Side chains at the interface of a minibinder and a Blastococcus immunity protein

The target is immunity protein 51 of a polymorphic toxin system from Blastococcus, or possibly one domain of it.

Target sequence: MPLVSYDVAVWAGPRPADDEAAAEQFELFVEVLDDDEPPAPSSAMVAFLEDLLSVLPALDESEDPRSPWATGPEPGDVSGDFAYLTMTYPGAEAALDTVAAVARRHGLVCFDPQDERLL

Starting design: MSEEERRRREEEGRAEMERRFEIILRRIQTPEGREIIRRTLEEFIRRGIYNPERLMRSIPVRLYRLNIRLRRRRREGEEGEER

Structure prediction before any mutation:
């Protein structure tokens, strides 16, 4: 079966030592995303999201072709120090490097859960 | 905290959840992805959770978990036997 989206995770904190450690940290973040009362986004994550959306506009009814997103992203898609970003396959082909570059310029960890590797 | 304010917020939240649901369905084309999105919205409504930010945060995690399951089935070859 084909995959339904191409996703990337971005978070603040120490960069994991390797891809396995990154995958472990990713799973911890993912397990708390459904919490009833998630933490407010940190200022670092808000700054990252604002910068990201300035170059890759959020998904809305206009369906801007520059938007790679399958859902969101919106301020509420960030929880504390963690953002989980979902793209369509054509969107990720066009934009994954940009997402990683924006994350890097903000000093954030960027992780690809499909390939299970740090970006 | 007032009862009327809570009810009003819930009505607004439900309407916003439904609007976002329709936008996402134009982007996610696979039947499995669409099913997860629909079930998530139905679950939130059934539980009385009218919070669009929570809905939007939950959908990517559920899609990720579905993608993991689909990849494991392809590796094991089990998917090809039943169709």
């Amino acid at each position: 079966m084909p995959l339904v989206s191409y996703d990337v995770a971005v978070w603040a904190g120490p960069r994991p030592a390797d891809d396995e450690a990154a995958a472990e940290q990713f799973e911890l973040f993912v397990e708390v995303l459904d919490d009833d009362e998630p933490p407010a986004p940190s200022s670092a994550m808000v700054a990252f999201l604002e910068d990201l959306l300035s170059v890759l506009p959020a998904l809305d009814e206009s369906e801007d072709p520059r938007s790679p997103w399958a859902t969101g992203p919106e301020p509420g898609d960030v929880s504390g120090d963690f953002a989980y970003l979902t793209m369509t396959y054509p969107g990720a082909e066009a934009a994954l490097d940009t997402v990683a570059a924006v994350a890097r310029r903000h000093g954030l960890v960027c992780f690809d859960p499909q390939d299970e590797r740090l970006l | 905290m007032s009862e009327e304010e809570r009810r009003r917020r819930e009505e607004e939240g439900r309407a916003e959840m439904e609007r976002r649901f329709e936008i996402i369905l134009r982007r996610i084309q696979t039947p499995e992805g669409r099913e997860i999105i629909r079930r998530t919205l139905e679950e939130f409504i059934r539980r009385g959770i009218y919070n669009p930010e929570r809905l939007m945060r939950s959908i990517p995690v559920r899609l990720y978990r579905l993608n993991i399951r689909l990849r494991r089935r392809r590796r094991e070859g089990e998917e090809g036997e039943e169709r």

The starting design is an 83-residue minibinder with three helices, rich in arginine and glutamate, and it has no well-defined placement on the target. Every structure and every verdict on binding here is a computed prediction, not a measurement. Each step edits the running best, initially this design, and is compared with it.

Step 1. The edits are T30N in the binder's loop and E53D and P60K in helix 3; without a settled pose, the old residues have no assignable contacts. The variant comes out far ahead in the prediction and becomes the running best. Asn30 now rests on target Val4 and Asp53 on target Gly76. Lys60 forms a salt bridge with target Asp77 and lies against target Tyr84, hydrogen bonding to its backbone. Trading a helix-breaking proline for a positive charge beside an aspartate plausibly helps, though no edit is tested alone.

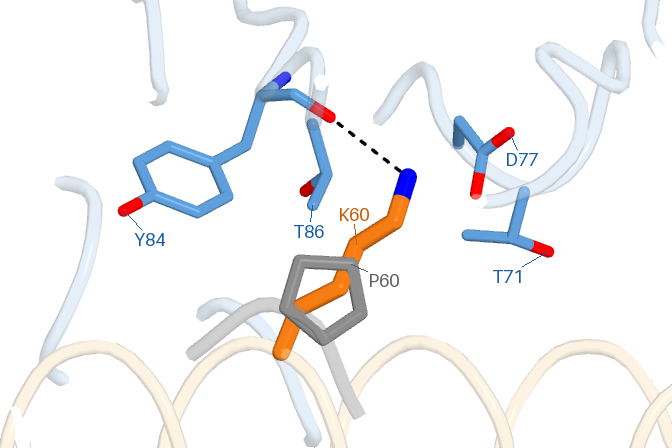
P60K with target Thr71, Asp77, Tyr84 and Thr86; in close-ups the old side chain is gray, the new one orange and the target's residues blue. In every panel, a dashed line is a polar contact in that particular model; the text follows the consensus of the predictions, so the two can differ.

Step 2. Q29E, G33Y and R54Y come together. Gln29 in the loop has no lasting partner, Gly33 in helix 2 grazes target Val4, and Arg54 in helix 3 forms a salt bridge with target Asp36. The prediction puts this variant far behind, with no reliable pose. Added negative charge, added bulk or the lost bridge could each be responsible.

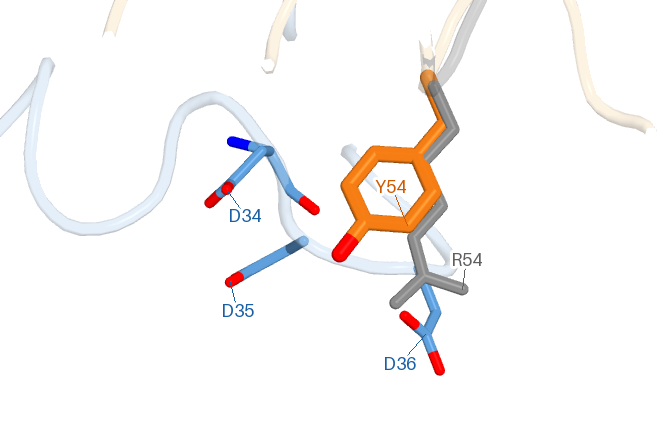
R54Y, overlaid on the earlier design's pose, with target Asp34, Asp35 and Asp36.

Step 3. Next are I23F, R57I and N67L. Ile23 in helix 1 contacts target Leu59 and Asp60. In helix 3, Arg57 hydrogen bonds to the target backbone at Leu33, Asp35 and Gly76, and Asn67 does so at Val4 and Ser5. The result falls far behind, and the placement becomes uncertain. Isoleucine and leucine side chains cannot hydrogen bond, a likely part of the cost.

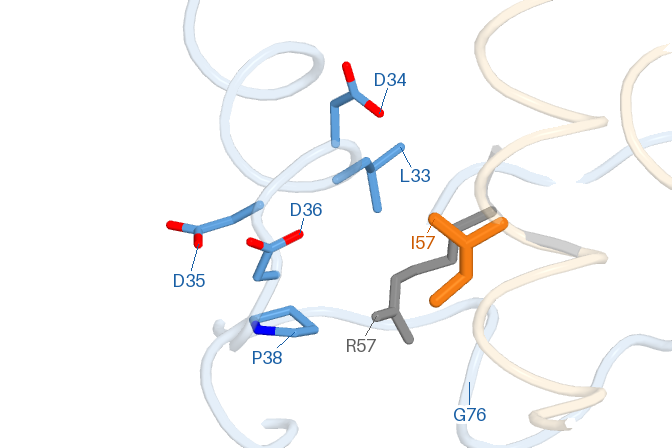
R57I with target Leu33, Asp34, Asp35, Asp36, Pro38 and Gly76.

Step 4. This step combines R27A, M56Q, R57A and L66E. Arg27 in helix 1 lies against target Leu59, Ala70 and Thr88 and bonds to the target backbone at Ser67 and Trp69. Arg57 holds its backbone bonds, Met56 touches target Thr71, and Leu66 touches target Val4. The design comes out far behind in the prediction, without a settled pose. Removing two well-connected arginines may be enough, but two hydrophobic contacts also turn polar.

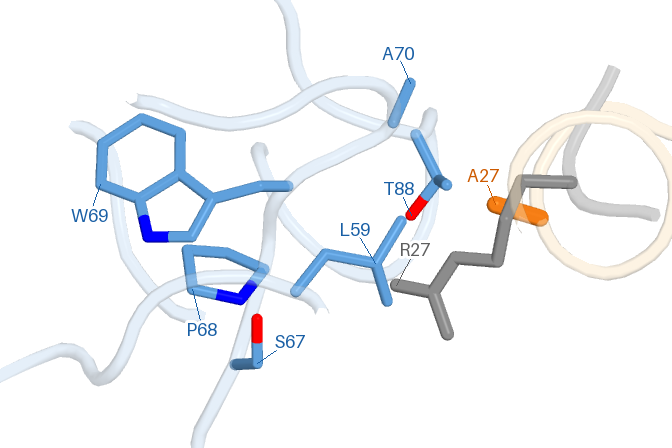
R27A with target Leu59, Ser67, Pro68, Trp69, Ala70 and Thr88.

Step 5. The edits are R27K, E32I, L63F and Y64F. Arg27 has the contacts just described, Glu32 has no regular partner, and Leu63 meets target Val4. Tyr64 in helix 3 lies on target Phe26, Glu27 and Val30 and hydrogen bonds to that glutamate. Again the variant is far behind, with no dependable pose. Phenylalanine lacks the hydroxyl, and lysine offers fewer hydrogen bond donors than arginine; either may matter.

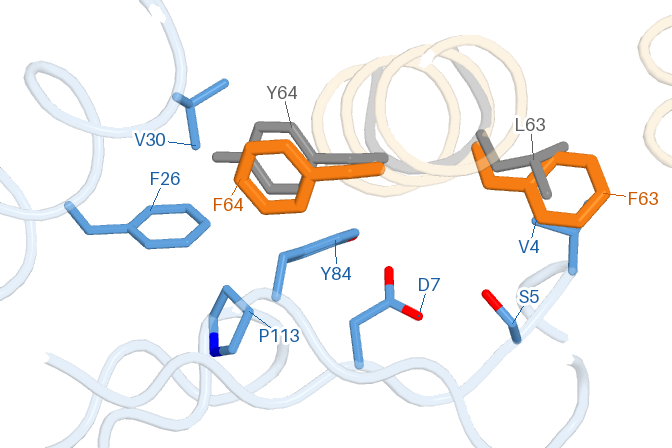
Y64F and L63F with target Val4, Ser5, Asp7, Phe26, Val30, Tyr84 and Pro113.

Step 6. I24F is paired with R54Y. Ile24 in helix 1 touches target Thr71, and Arg54 bridges to target Asp36. The pair comes out ahead in the prediction and is carried forward. Phe24 covers target Ala70 as well as Thr71, and Tyr54 spreads along target Asp34, Asp35 and Asp36. The broader rings seem to outweigh the lost salt bridge and the contacts that binder Met56 and Arg57 give up with target Thr71 and Asp34.

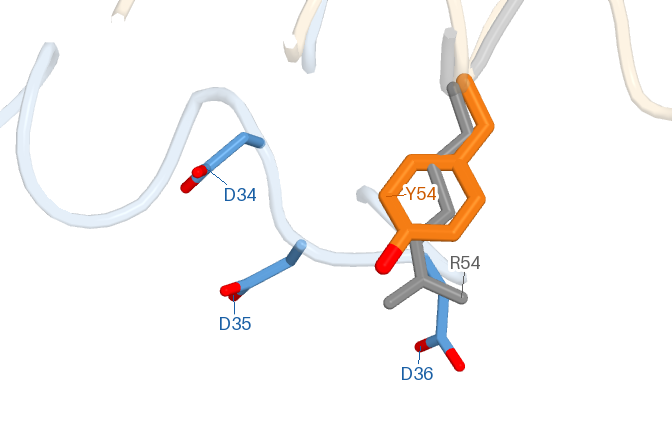
R54Y with target Asp34, Asp35 and Asp36.

Step 7. Q29E and G33Y return on their own, replacing a glutamine with no lasting partner and a glycine that skims target Val4. The prediction drops far behind and no clear pose remains. This pair could therefore account for step 2, though the old contacts do not show which edit hurts.

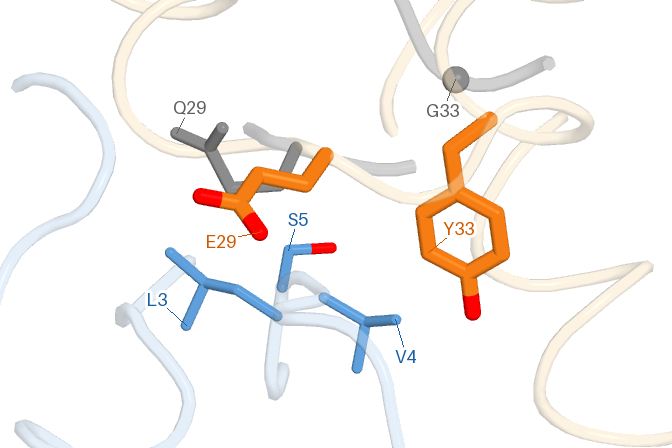
G33Y and Q29E with target Leu3, Val4 and Ser5.

Step 8. R57K and R71K exchange one positive side chain for another in helix 3. Arg57 bonds to the target backbone, and Arg71 touches target Leu3. The variant comes out about level and is not kept. Lys57 retains the backbone bond to target Gly76, loses those to Leu33 and Asp35, and gains a bond to Ser79. Lys71 adds one to the backbone of target Gln114. A long, positive hydrogen bond donor may be what position 57 needs.

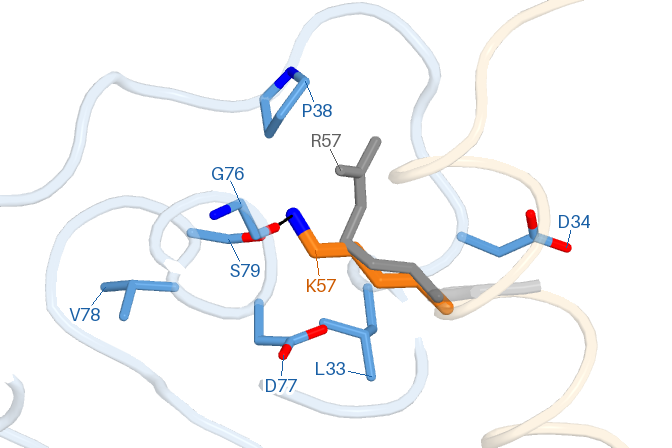
R57K with target Leu33, Asp34, Pro38, Gly76, Asp77, Val78 and Ser79.

Step 9. The edits are F24L, R26E and L70A. Phe24 covers target Ala70 and Thr71, Arg26 in helix 1 forms a salt bridge with target Glu63, and Leu70 in helix 3 rests on target Leu3. Far behind is where the prediction places them. Leu24 keeps the same partners, but Glu26 has none and Ala70 of the binder only brushes target Met1. Charge reversal beside a glutamate and the lost leucine contact are both plausible costs.

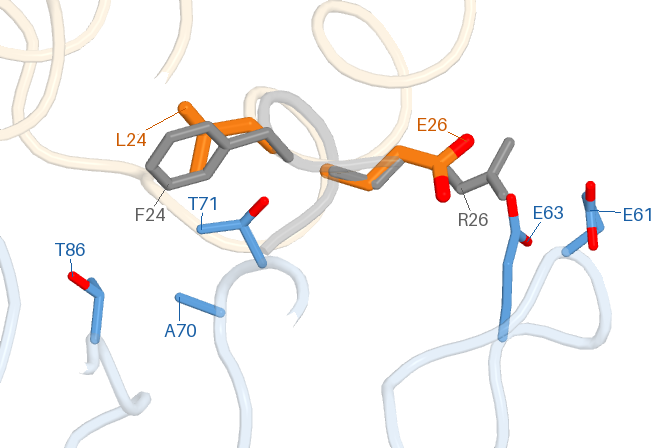
F24L and R26E with target Glu61, Glu63, Ala70, Thr71 and Thr86.

Step 10. F24Y, D53E and L70A alter the ring on target Ala70 and Thr71, the aspartate on target Gly76 and the leucine on target Leu3. This set also lands far behind. Tyr24 and Glu53 keep those partners, while binder Ala70 loses touch. Binder Arg57 loses its bond to target Gly76, and binder Tyr64 no longer packs against target Glu27 and Val30. L70A, shared with step 9, is a suspect.

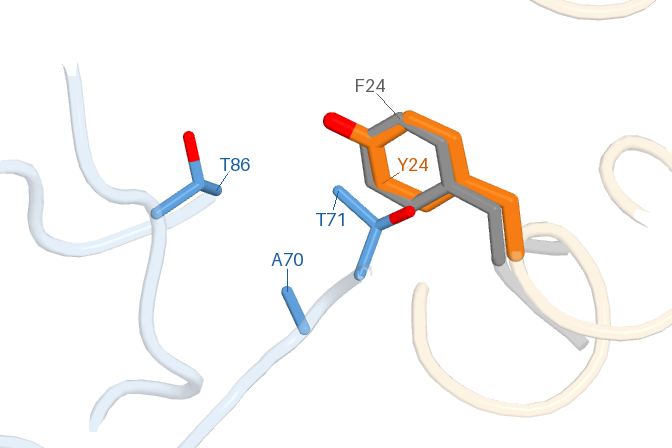
F24Y with target Ala70, Thr71 and Thr86.

Step 11. Here the edits are N30S, D53A and Y54R. Asn30 touches target Val4 and bonds to the backbone of target Pro2, Asp53 sits on target Gly76, and Tyr54 lines the target's aspartate loop. The variant comes out behind in the prediction. Ser30 loses the backbone bond, Ala53 stays on Gly76, and Arg54 regains its bridge to Asp36 but leaves Asp34 and Asp35. As in step 6, coverage of this loop may be worth more than a salt bridge.

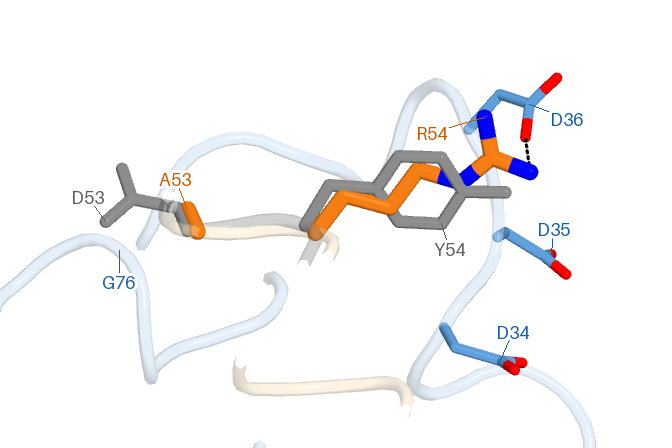
Y54R and D53A with target Asp34, Asp35, Asp36 and Gly76.

Step 12. G33Y joins R65Y, I68K and R69E. Gly33 grazes target Val4, and the three helix 3 residues have no consistent partners. The prediction puts the variant ahead, and it becomes the running best. Tyr33 lies on target Val4 and Ser5, hydrogen bonding to the serine and its backbone. Tyr65 meets target Val30, Lys68 forms a salt bridge with target Glu27, and Glu69 stays free. These additions apparently outweigh binder Asn30 leaving target Pro2 and Val4, and binder Arg57 losing its Gly76 bond. Suspicion for steps 2 and 7 shifts toward Q29E, although Tyr33 may depend on its new companions.

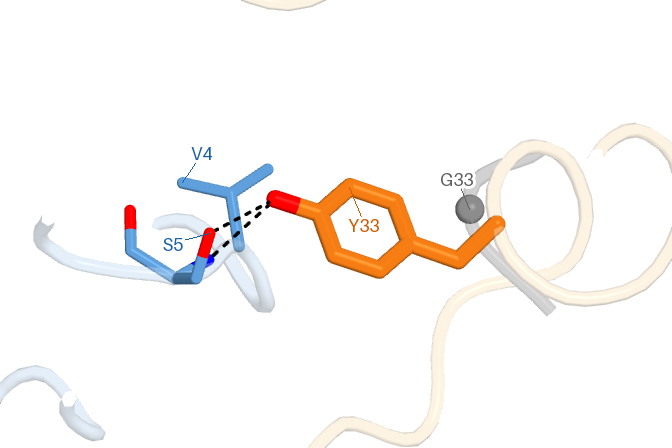
G33Y with target Val4 and Ser5.

Step 13. E35R in helix 2 and E79S in helix 3 replace glutamates with no regular target contact. The prediction is essentially unchanged, and the running best stays. Neither new residue engages the target, suggesting that removing negative charge does little away from the interface.

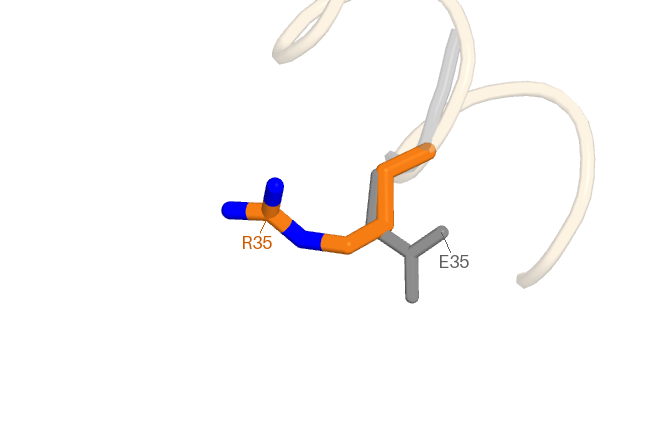
E35R, with no target residue near enough to be drawn.

Step 14. The edits are I28W and M56L. Ile28 in the loop nestles among target Val4, Ser5, Ala70 and Thr88, while Met56 only skims target Thr71 and Asp77. The variant comes out far behind, its placement unresolved. Tryptophan is probably too large for the isoleucine's niche, though M56L is not cleared.

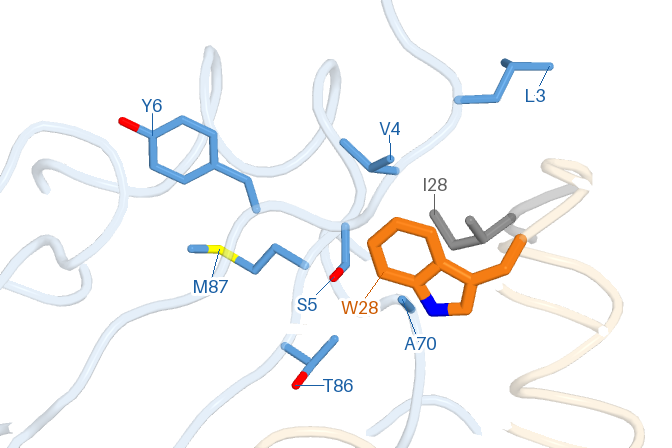
I28W, overlaid on the earlier design's pose, with target Leu3, Val4, Ser5, Tyr6, Ala70, Thr86 and Met87.

Step 15. R20E, F24N and Y64F come next. Arg20 in helix 1 brushes target Glu74, Phe24 now covers target Ala70, Thr71 and Thr86, and Tyr64 packs and bonds at target Glu27. The prediction falls far behind and yields no trustworthy pose. Losing the ring at 24, losing the hydroxyl at 64 as in step 5, and placing an acid near Glu74 could all contribute.

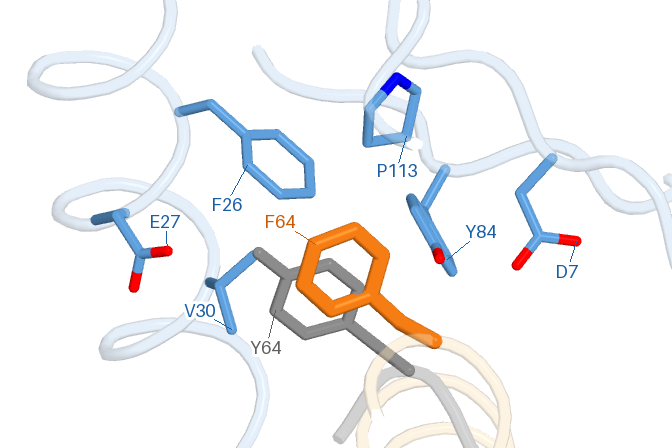
Y64F with target Asp7, Phe26, Glu27, Val30, Tyr84 and Pro113.

Step 16. The edits are R20Q, R57T and R74M. Arg20 is marginally in touch with target Glu74, Arg57 bonds to the target backbone at Leu33 and Asp35, and Arg74 has no steady partner. This design ends up far behind and without a firm pose. R57T is the likeliest cause, since threonine is uncharged and probably too short to reach that backbone.

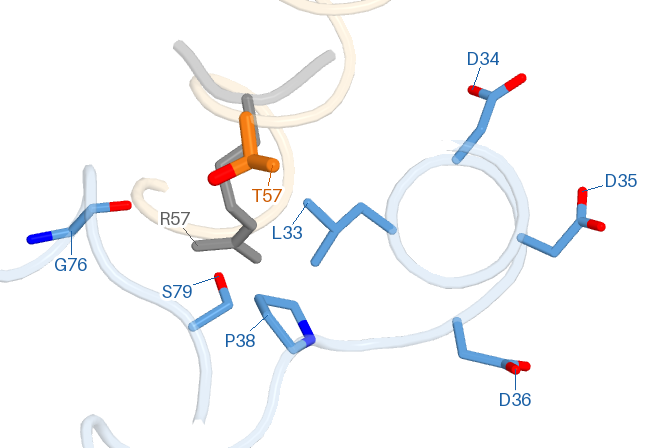
R57T with target Leu33, Asp34, Asp35, Asp36, Pro38, Gly76 and Ser79.

Step 17. F24W and R26T replace the ring on target Ala70, Thr71 and Thr86 and the arginine bridging to target Glu63. They come out far behind in the prediction. Trp24 touches only Thr71, Thr26 has no partner, and binder Ile23 and Ile28 lose contacts too. The larger ring may push helix 1 away just as the bridge disappears.

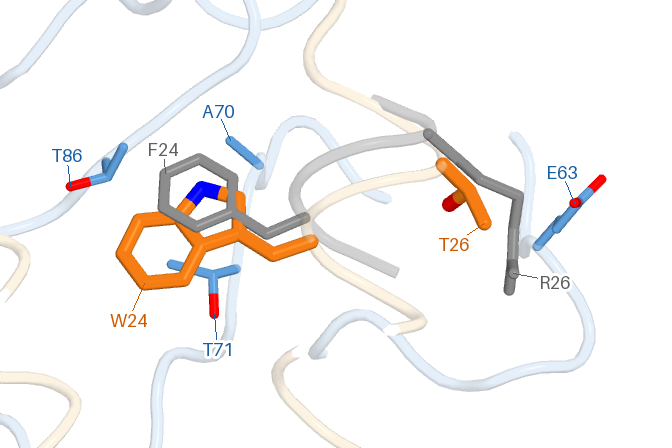
F24W and R26T with target Glu63, Ala70, Thr71 and Thr86.

The overall best is the step 12 design, which carries I24F, T30N, G33Y, E53D, R54Y, P60K, R65Y, I68K and R69E. It comes out far ahead of the start, with a confidently predicted interface.

Final design: MSEEERRRREEEGRAEMERRFEIFLRRIQNPEYREIIRRTLEEFIRRGIYNPDYLMRSIKVRLYYLNKELRRRRREGEEGEER

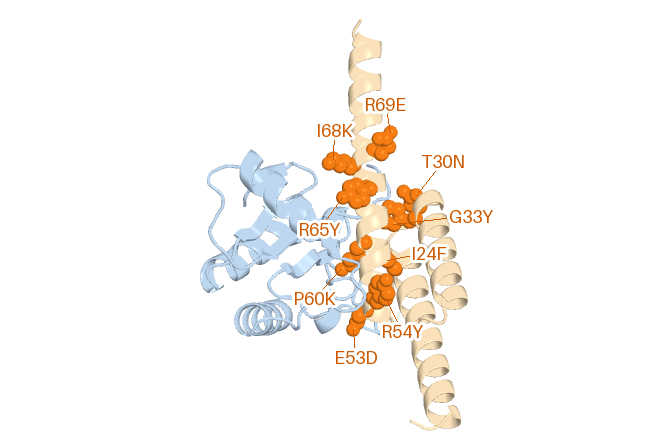
The whole final complex, with the target pale blue, the binder pale orange and side chains that differ from the start as orange spheres.

Because edits always come in groups, the preferences of single positions are inferences. On this acidic target, the predictions favor positive side chains with definite partners: binder Arg26, Lys60 and Lys68 opposite target Glu63, Asp77 and Glu27. They also favor long donors that reach the target backbone, with arginine at 27 and arginine or lysine at 57.

Packing carries the rest of the modelled interface. The predictions favor binder Phe24 over target Ala70, Thr71 and Thr86, flanked by Ile23 and the snugly fitting Ile28. They favor binder tyrosines at 33 against target Val4 and Ser5, at 54 along the aspartate loop, and at 64 and 65 on the target helix bearing Val30, where binder Val61 also packs. Asparagines at 30 and 67 suit the target's N-terminal stretch.

The predictions disfavor variants with tryptophan at 24 or 28, glutamate at 29, alanine at 70, no hydroxyl at 64, or no positive charge at 26 or 57.